An antibody against this CENP-V/GFA domain-containing protein faces a surface of mixed charge. A run of aspartates lies among lysines, an arginine and exposed aromatic rings, so any partner must compensate for the water it strips from both acids and bases.

Target sequence: MAREYNGGCLCGNIRFVATGEARNPHTCSCKMCQRHSGSLTQVWVEFDKKDVNWVGPGGIPKTWRSSDYSSRSFCDVCGSTLGAIDDDPVIALVLGTFDSPNRVALRPTSHSYVSKKPKWWHVNAEV

Starting antibody Fv: VH: EVQLLESGPELVRLGASVKVSCKASGYTETPYSDYWVKQSHGKSLEWIGYIRAEIGSISYNQKFKGKATLTVDKSSSTAFMHLNSLTSEDSAVYYCARRLHTLDPDSLNLYWGQGTSVTVSS VL: DIVMTQAAPSVPVTPGESVSISCRSSKSLVDQVGLTQLYWFLQRPGQSPQLLIYRGSNRYSGVPDRFSGSGSGTAFTLRISKVEAEDVGVYYCMQREDTPPTFGGGTKLDVK

Backbone model:
């Protein structure tokens, strides 16, 4: 399927199917991304809300309102970070939750907040 | 407090291009999203798209994809909308708006430009 | 696209009276986190739109408490109590639940 992306949390309780354009694959090293994920860099990809369906036995993920703009989503059984749900009609999914993350359309094309990561931590999405 | 100043009225020829600017003053450090909205004379508002330059997020209304191009110059805090291949249907007032992104989940901070009239002639 | 319908194109009102402006959506505006992605704007003559109500019922900073938003799902109401002469203009509802965000056709409040 050319424009179908599948993924989910570690335990399988939360699963998604995204059918549509994968937009703006990018990395973010801001403090919020670091603290919420426990990683020095988070990799995101964006979809229209209408193109993401939650198909696992747990239904839609739990969320936490992290700002006046966005809520962070996660699995409340295993703790896996799933993404973010914005006030704009966009769902951002973390690339690490995808079953097949090594697709051209998912390769990060930009890097945000690079100055906020440790200098010894290098992020390179090109080969 | 935050003020958005759009570039002045434009009278342009059929088939030409125009670039509308939206310059912010009164702040420098809060993350934000910029929105563009079209209003044809006597009609409702149409959302064109948004740009969130800090993370590279851009979304267009499919109706305006290929017609409008959104950019931001972060150093000058100026958003731009470029309209190409102008027709009479592009004659309208164009608004920019800026939404600040703060950590207070109970707030919302939205500011509007004064509007830019674009008139496409003959 | 989600269609936003404001059935009344205009509503006459006398200062001091109360008025309600209705808005309907073709699809539920309650998002996955339980927030209602419905917004109300006022556009006074010759001016830019200004936000009145965000996420269904929250008054924007500086908006008088005579303005209130209610409803959920697909049906929404903006209520203006004790209308003042400065309330003249066109009121728009807008959804941000789905791409593209869309506006209603507007309801002109004709304050006498």

Residues are numbered sequentially along each chain, not by an antibody scheme. All structures and outcomes here are computed rather than measured, and real binding may differ.

## Mutant 1

The heavy-chain mutations Arg52Lys/Gly56Asn fall in CDR-H2, where Arg52 pairs with target Asp86 and rests on Tyr69, while Gly56 grazes target Asn24. Predicted binding is improved, and this becomes the parent sequence. The lysine keeps both contacts and adds a salt bridge to target Glu46, whereas the asparagine stays peripheral. Bridging two acids is the likely benefit, though neither mutation is tested alone.

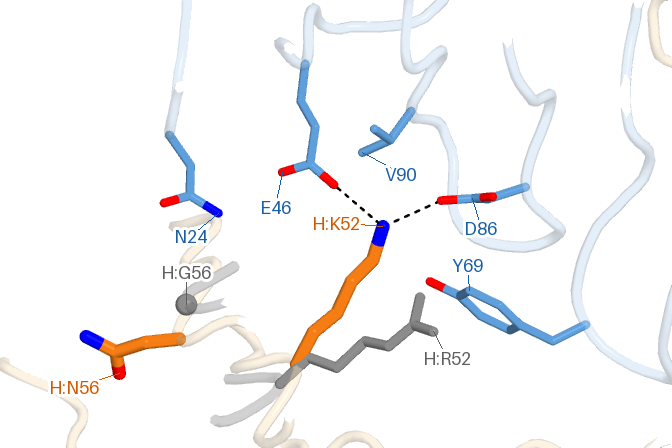
Heavy-chain Arg52Lys/Gly56Asn near target Asn24, Glu46, Tyr69 and Asp86, with old side chains gray, new ones orange and target residues blue. In every panel, a dashed line is a polar contact in that particular model; the discussion ignores those that don't recur across predictions.

## Mutant 2

Heavy-chain Ser33Val/Glu54Met is combined with light-chain Arg55Asp. The serine brushes target Tyr69, the glutamate lies against Tyr113, and the arginine pairs with target Asp87 close to Arg65. Predicted binding is greatly reduced, and the mutations are dropped. The new aspartate pairs with target Arg65, but the antibody shifts, separating heavy-chain Tyr35 from target Asp88 and heavy-chain Lys52 from target Glu46. Charge reversal beside the aspartate run may drive this, although the other mutations could contribute.

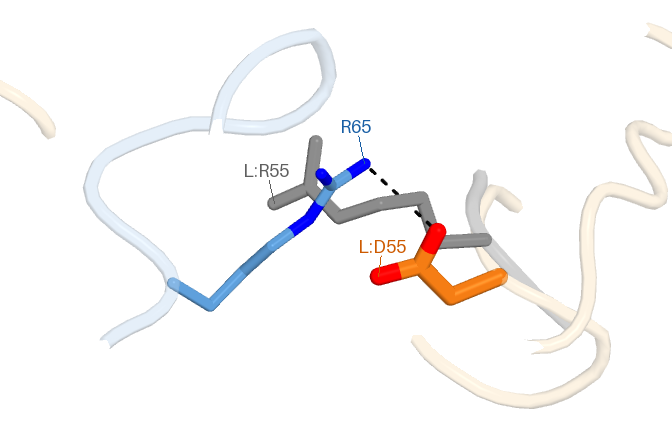
Light-chain Arg55Asp beside target Arg65, with the old binder laid onto the new pose.

## Mutant 3

Light-chain Leu35Tyr/Pro101Ile replaces a CDR-L1 leucine that scarcely reaches target Arg65 and Asp87, and a CDR-L3 proline lying on target Pro89. The pair improves predicted binding and joins the parent sequence. The tyrosine settles against target Arg65, while the isoleucine and light-chain Thr99 both meet target Pro89. Fuller packing at either site could account for the gain.

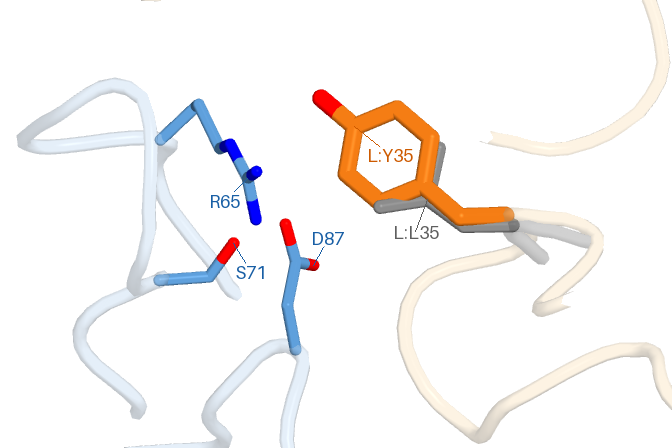
Light-chain Leu35Tyr with target Arg65, Ser71 and Asp87.

## Mutant 4

In heavy-chain Ile55Gly/Ser57Thr, the original isoleucine covers target His26 and hydrogen-bonds through its backbone to Asn24; the serine touches target Asn24 and bonds to Glu46. Predicted binding is reduced, so the parent sequence stands. The threonine bonds to both of the serine's partners, but the glycine loses the isoleucine's contacts. Lost packing or a looser loop may be responsible.

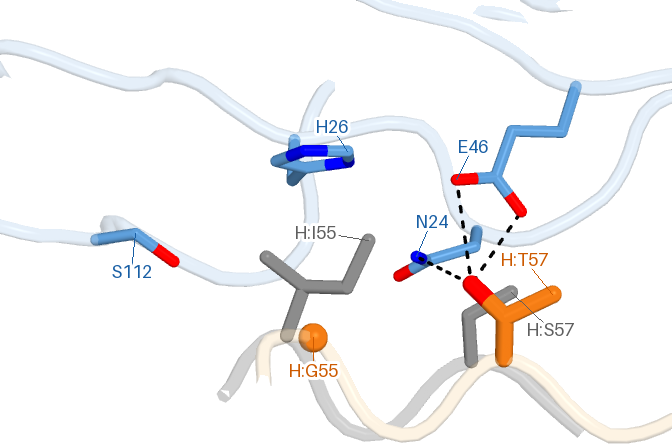
Heavy-chain Ile55Gly/Ser57Thr with target Asn24, His26, Glu46 and Ser112.

## Mutant 5

Heavy-chain Arg99Val/Thr102His alters CDR-H3. The arginine engages target Asp87, Tyr69 and the Asp68 backbone, and the threonine also bonds to Asp68. Predicted binding is essentially unchanged, and neither mutation is kept. The valine makes no lasting contact, while the histidine preserves the backbone bonds. Removing repulsion from nearby target Arg65 may offset the lost salt bridge.

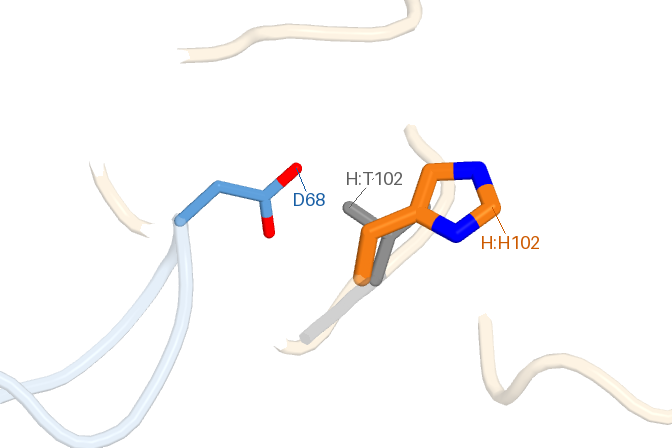
Heavy-chain Thr102His beside target Asp68.

## Mutant 6

Heavy-chain Asn56Gln and light-chain Tyr39Asn replace residues that only skim target Asn24 and Asp87, respectively. With predicted binding about unchanged, the parent sequence stays. Neither replacement holds a contact, suggesting that both positions contribute little.

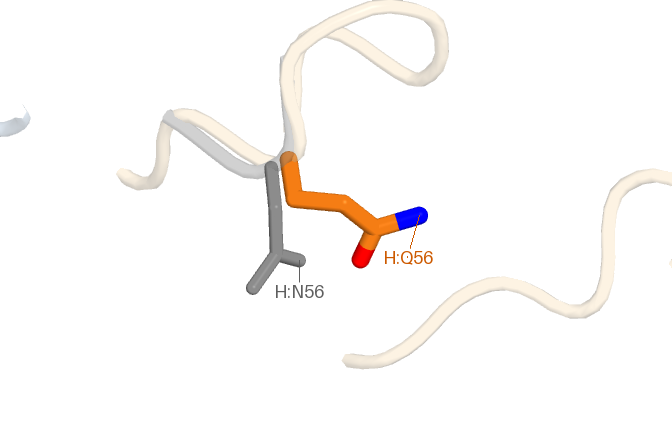
Close-up of heavy-chain Asn56Gln.

## Mutant 7

Heavy-chain Ile55Asn removes the isoleucine on target His26, and light-chain Gln37Tyr replaces a hydrogen-bond partner of target Asp87. The mutant leaves predicted binding largely unchanged and is set aside. The tyrosine takes over the bond, while the asparagine makes only glancing contacts. Packing on target His26 thus seems dispensable, which points toward glycine's flexibility or the accompanying threonine in mutant 4.

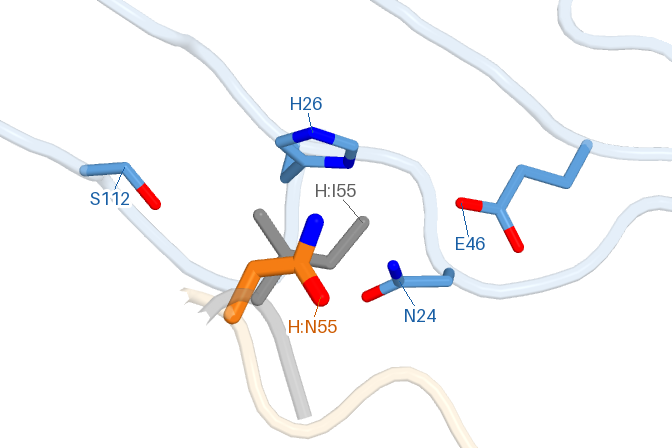
Heavy-chain Ile55Asn with target Asn24, His26, Glu46 and Ser112.

## Mutant 8

Heavy-chain Ser57Leu and light-chain Gln37Met/Arg96Asn replace polar partners of target Glu46, Asp87 and Asp88, respectively. Predicted binding is about the same, and none is retained. The leucine lies against target Arg23, Asn24 and Glu46, the methionine against Asp87, and the asparagine bonds to Asp88 and the Asp87 backbone. These contacts apparently compensate for those lost.

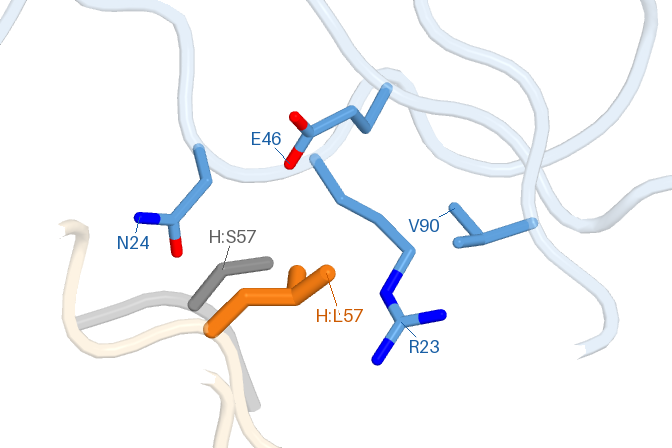
Heavy-chain Ser57Leu with target Arg23, Asn24, Glu46 and Val90.

## Mutant 9

Heavy-chain Leu100Tyr accompanies light-chain Thr99Ser. The leucine grazes target Asp68, and the threonine nestles among target Asp48, Lys50 and Pro89. Predicted binding is effectively unchanged, leaving the parent sequence in place. The tyrosine remains marginal, and the serine keeps the backbone bond to target Lys50 and contact with Pro89, so threonine's methyl group appears unnecessary.

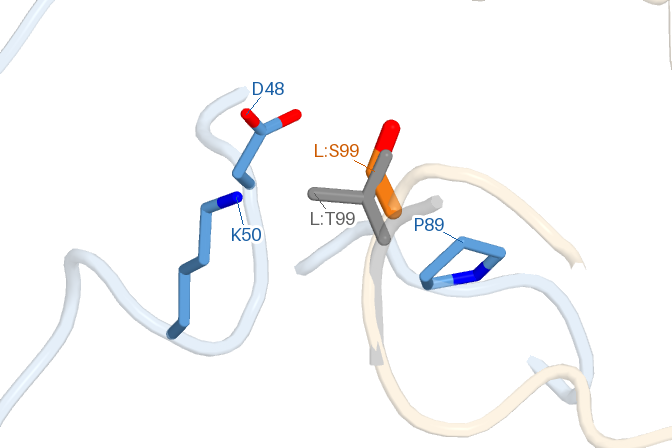
Light-chain Thr99Ser with target Asp48, Lys50 and Pro89.

## Mutant 10

Heavy-chain Tyr50Asn/Thr102Ser shrinks a tyrosine resting on target Asp88 and the threonine bonded to target Asp68. This reduces predicted binding and is discarded. The asparagine hardly reaches its aspartate, the serine keeps only the backbone-to-backbone bond among the threonine's hydrogen bonds, and heavy-chain Lys52 trades target Glu46 for Asp88. The cost may lie in these combined disturbances.

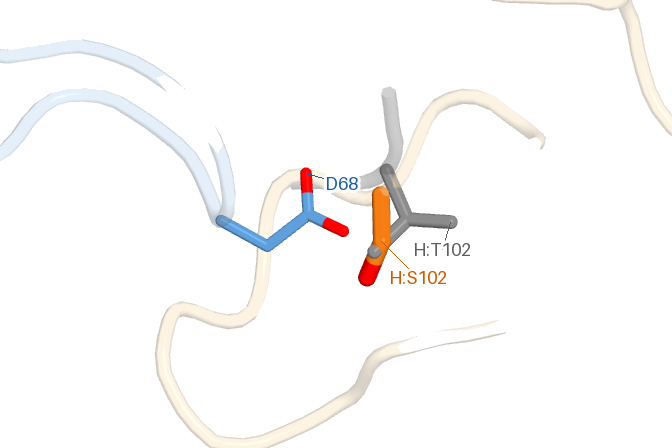
Heavy-chain Thr102Ser beside target Asp68.

## Mutant 11

Light-chain Asp98Tyr/Thr99His changes two CDR-L3 residues that touch target Lys50. No clear change in predicted binding follows, and the parent sequence is kept. Both replacements let go of the lysine, though the histidine still meets target Asp48 and Pro89. This edge of the interface seems tolerant.

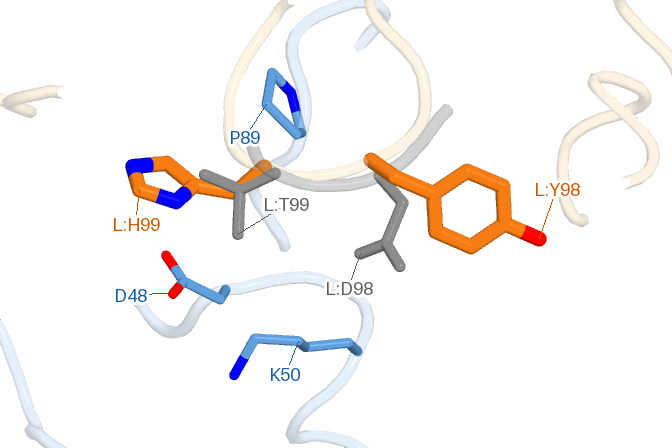
Light-chain Asp98Tyr/Thr99His with target Asp48, Lys50 and Pro89.

## Mutant 12

Heavy-chain Tyr50Ser removes the ring on target Asp88, while light-chain Tyr39Trp enlarges one at the fringe of target Asp87. Predicted binding is nearly unchanged, and the pair is not adopted. Neither new residue contacts the target steadily. Losing the heavy-chain ring is therefore unlikely to explain mutant 10 by itself.

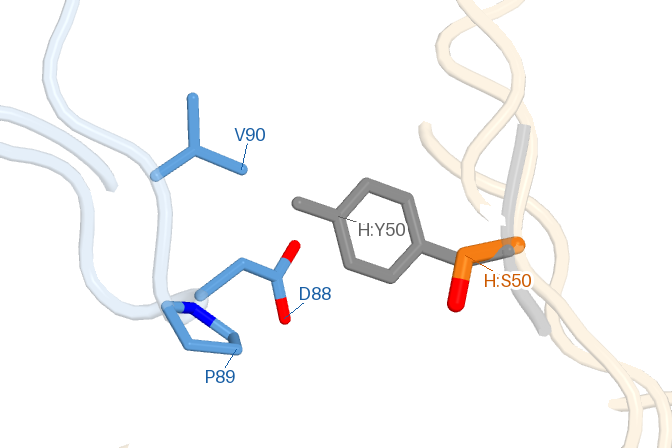
Heavy-chain Tyr50Ser with target Asp88, Pro89 and Val90.

## Mutant 13

Heavy-chain Asn56Gln/Ile58Leu exchanges residues in faint contact with target Asn24 and Arg23. The parent sequence remains, as predicted binding is practically unchanged. The new side chains are equally peripheral, which probably explains their lack of effect.

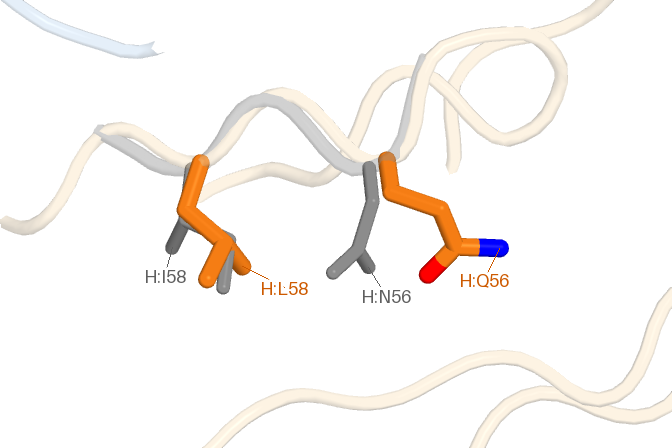
Close-up of heavy-chain Asn56Gln/Ile58Leu.

## Mutant 14

Heavy-chain Arg99Lys comes with light-chain Val33Ala/Arg96Ser. The heavy-chain arginine pairs with target Asp87 near Arg65, the light-chain arginine pairs with target Asp88, and the valine touches target Thr63, Ser71 and Ile85. Predicted binding is improved, and all three enter the parent sequence.

The lysine takes over target Asp88 and avoids Arg65, the serine bonds to the Asp87 backbone, and the alanine retains Thr63. Light-chain Asp31 also regains a salt bridge to target Lys49. A better arrangement of charges is a plausible cause, but no single mutation can be credited.

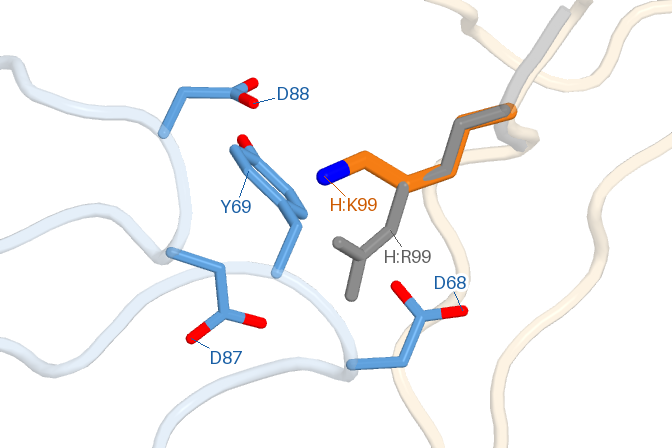
Heavy-chain Arg99Lys with target Asp68, Tyr69, Asp87 and Asp88.

## Mutant 15

Heavy-chain Ile58Pro/Pro105Ala is joined by light-chain Glu97Arg. The isoleucine skirts target Arg23 and Asn24, the proline leans on Arg65, and the glutamate pairs with Lys49. Predicted binding is roughly unchanged, and the mutations are left behind. The alanine still meets target Arg65, the new proline makes no stable contact, and the glutamate's bridge disappears. Added contacts from light-chain Asp31 and Gln32 to target Lys49 may compensate.

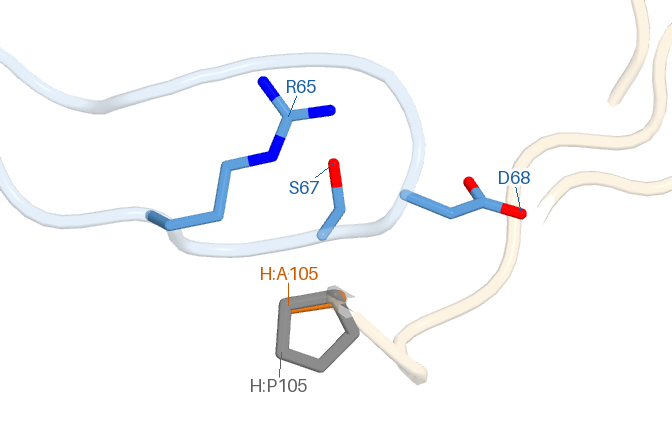
Heavy-chain Pro105Ala with target Arg65, Ser67 and Asp68.

## Mutant 16

Heavy-chain His101Ile/Leu103Asp/Pro105Arg reworks CDR-H3, where the histidine lies on target Tyr69, the leucine brushes Met32, Ser66 and Ser67, and the proline meets Arg65. Predicted binding is reduced, and the parent sequence is retained. The isoleucine keeps target Tyr69, the aspartate finds no firm partner, and the arginine stretches along target Trp64 to Ser67. An unpaired acid, or a positive charge against target Arg65, may outweigh the added packing.

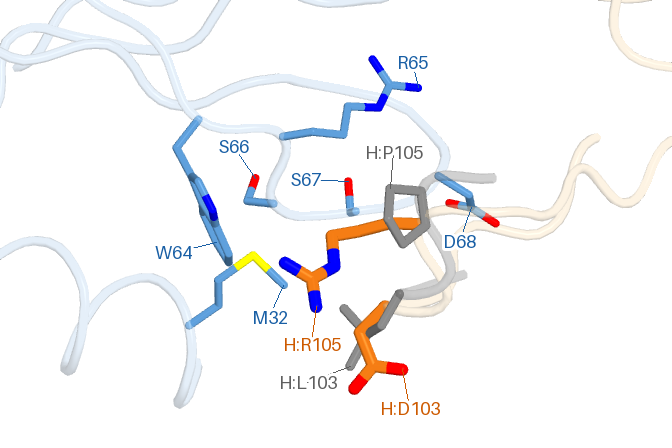
Heavy-chain Leu103Asp/Pro105Arg with target Met32, Trp64, Arg65, Ser66 and Ser67.

## The resulting design

Mutant 14 is the best overall, with predicted binding greatly improved over the start. It carries heavy-chain Arg52Lys/Gly56Asn/Arg99Lys and light-chain Val33Ala/Leu35Tyr/Arg96Ser/Pro101Ile.

Final sequence: VH: EVQLLESGPELVRLGASVKVSCKASGYTETPYSDYWVKQSHGKSLEWIGYIKAEINSISYNQKFKGKATLTVDKSSSTAFMHLNSLTSEDSAVYYCARKLHTLDPDSLNLYWGQGTSVTVSS VL: DIVMTQAAPSVPVTPGESVSISCRSSKSLVDQAGYTQLYWFLQRPGQSPQLLIYRGSNRYSGVPDRFSGSGSGTAFTLRISKVEAEDVGVYYCMQSEDTPITFGGGTKLDVK

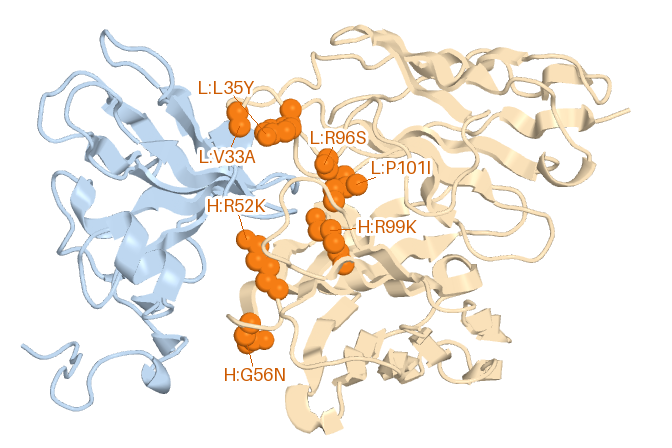
The final complex, with the target pale blue, the binder pale orange and side chains that differ from the start as orange spheres.

The predictions favor positive charges placed individually against the target's acids: heavy-chain Lys52 between target Glu46 and Asp86, heavy-chain Lys99 at target Asp88, and light-chain Arg55 at target Asp87. Neutral hydrogen-bond donors surround them, with heavy-chain Tyr35 at target Asp88, light-chain Gln37 and Ser96 at target Asp87, and the backbone of heavy-chain residue 102 at target Asp68.

For packing, they favor an aromatic ring at light-chain 35 against target Arg65 together with an aliphatic side chain at light-chain 101 against target Pro89. A small residue suffices at light-chain 33, while heavy-chain 56 and 58 and light-chain 39 and 97 to 99 tolerate variation.

The changes to avoid are inferred from combined mutations: an acid at light-chain 55, glycine at heavy-chain 55, simultaneous weakening of the contacts to target Asp68 and Asp88, and new charges in CDR-H3 near target Arg65.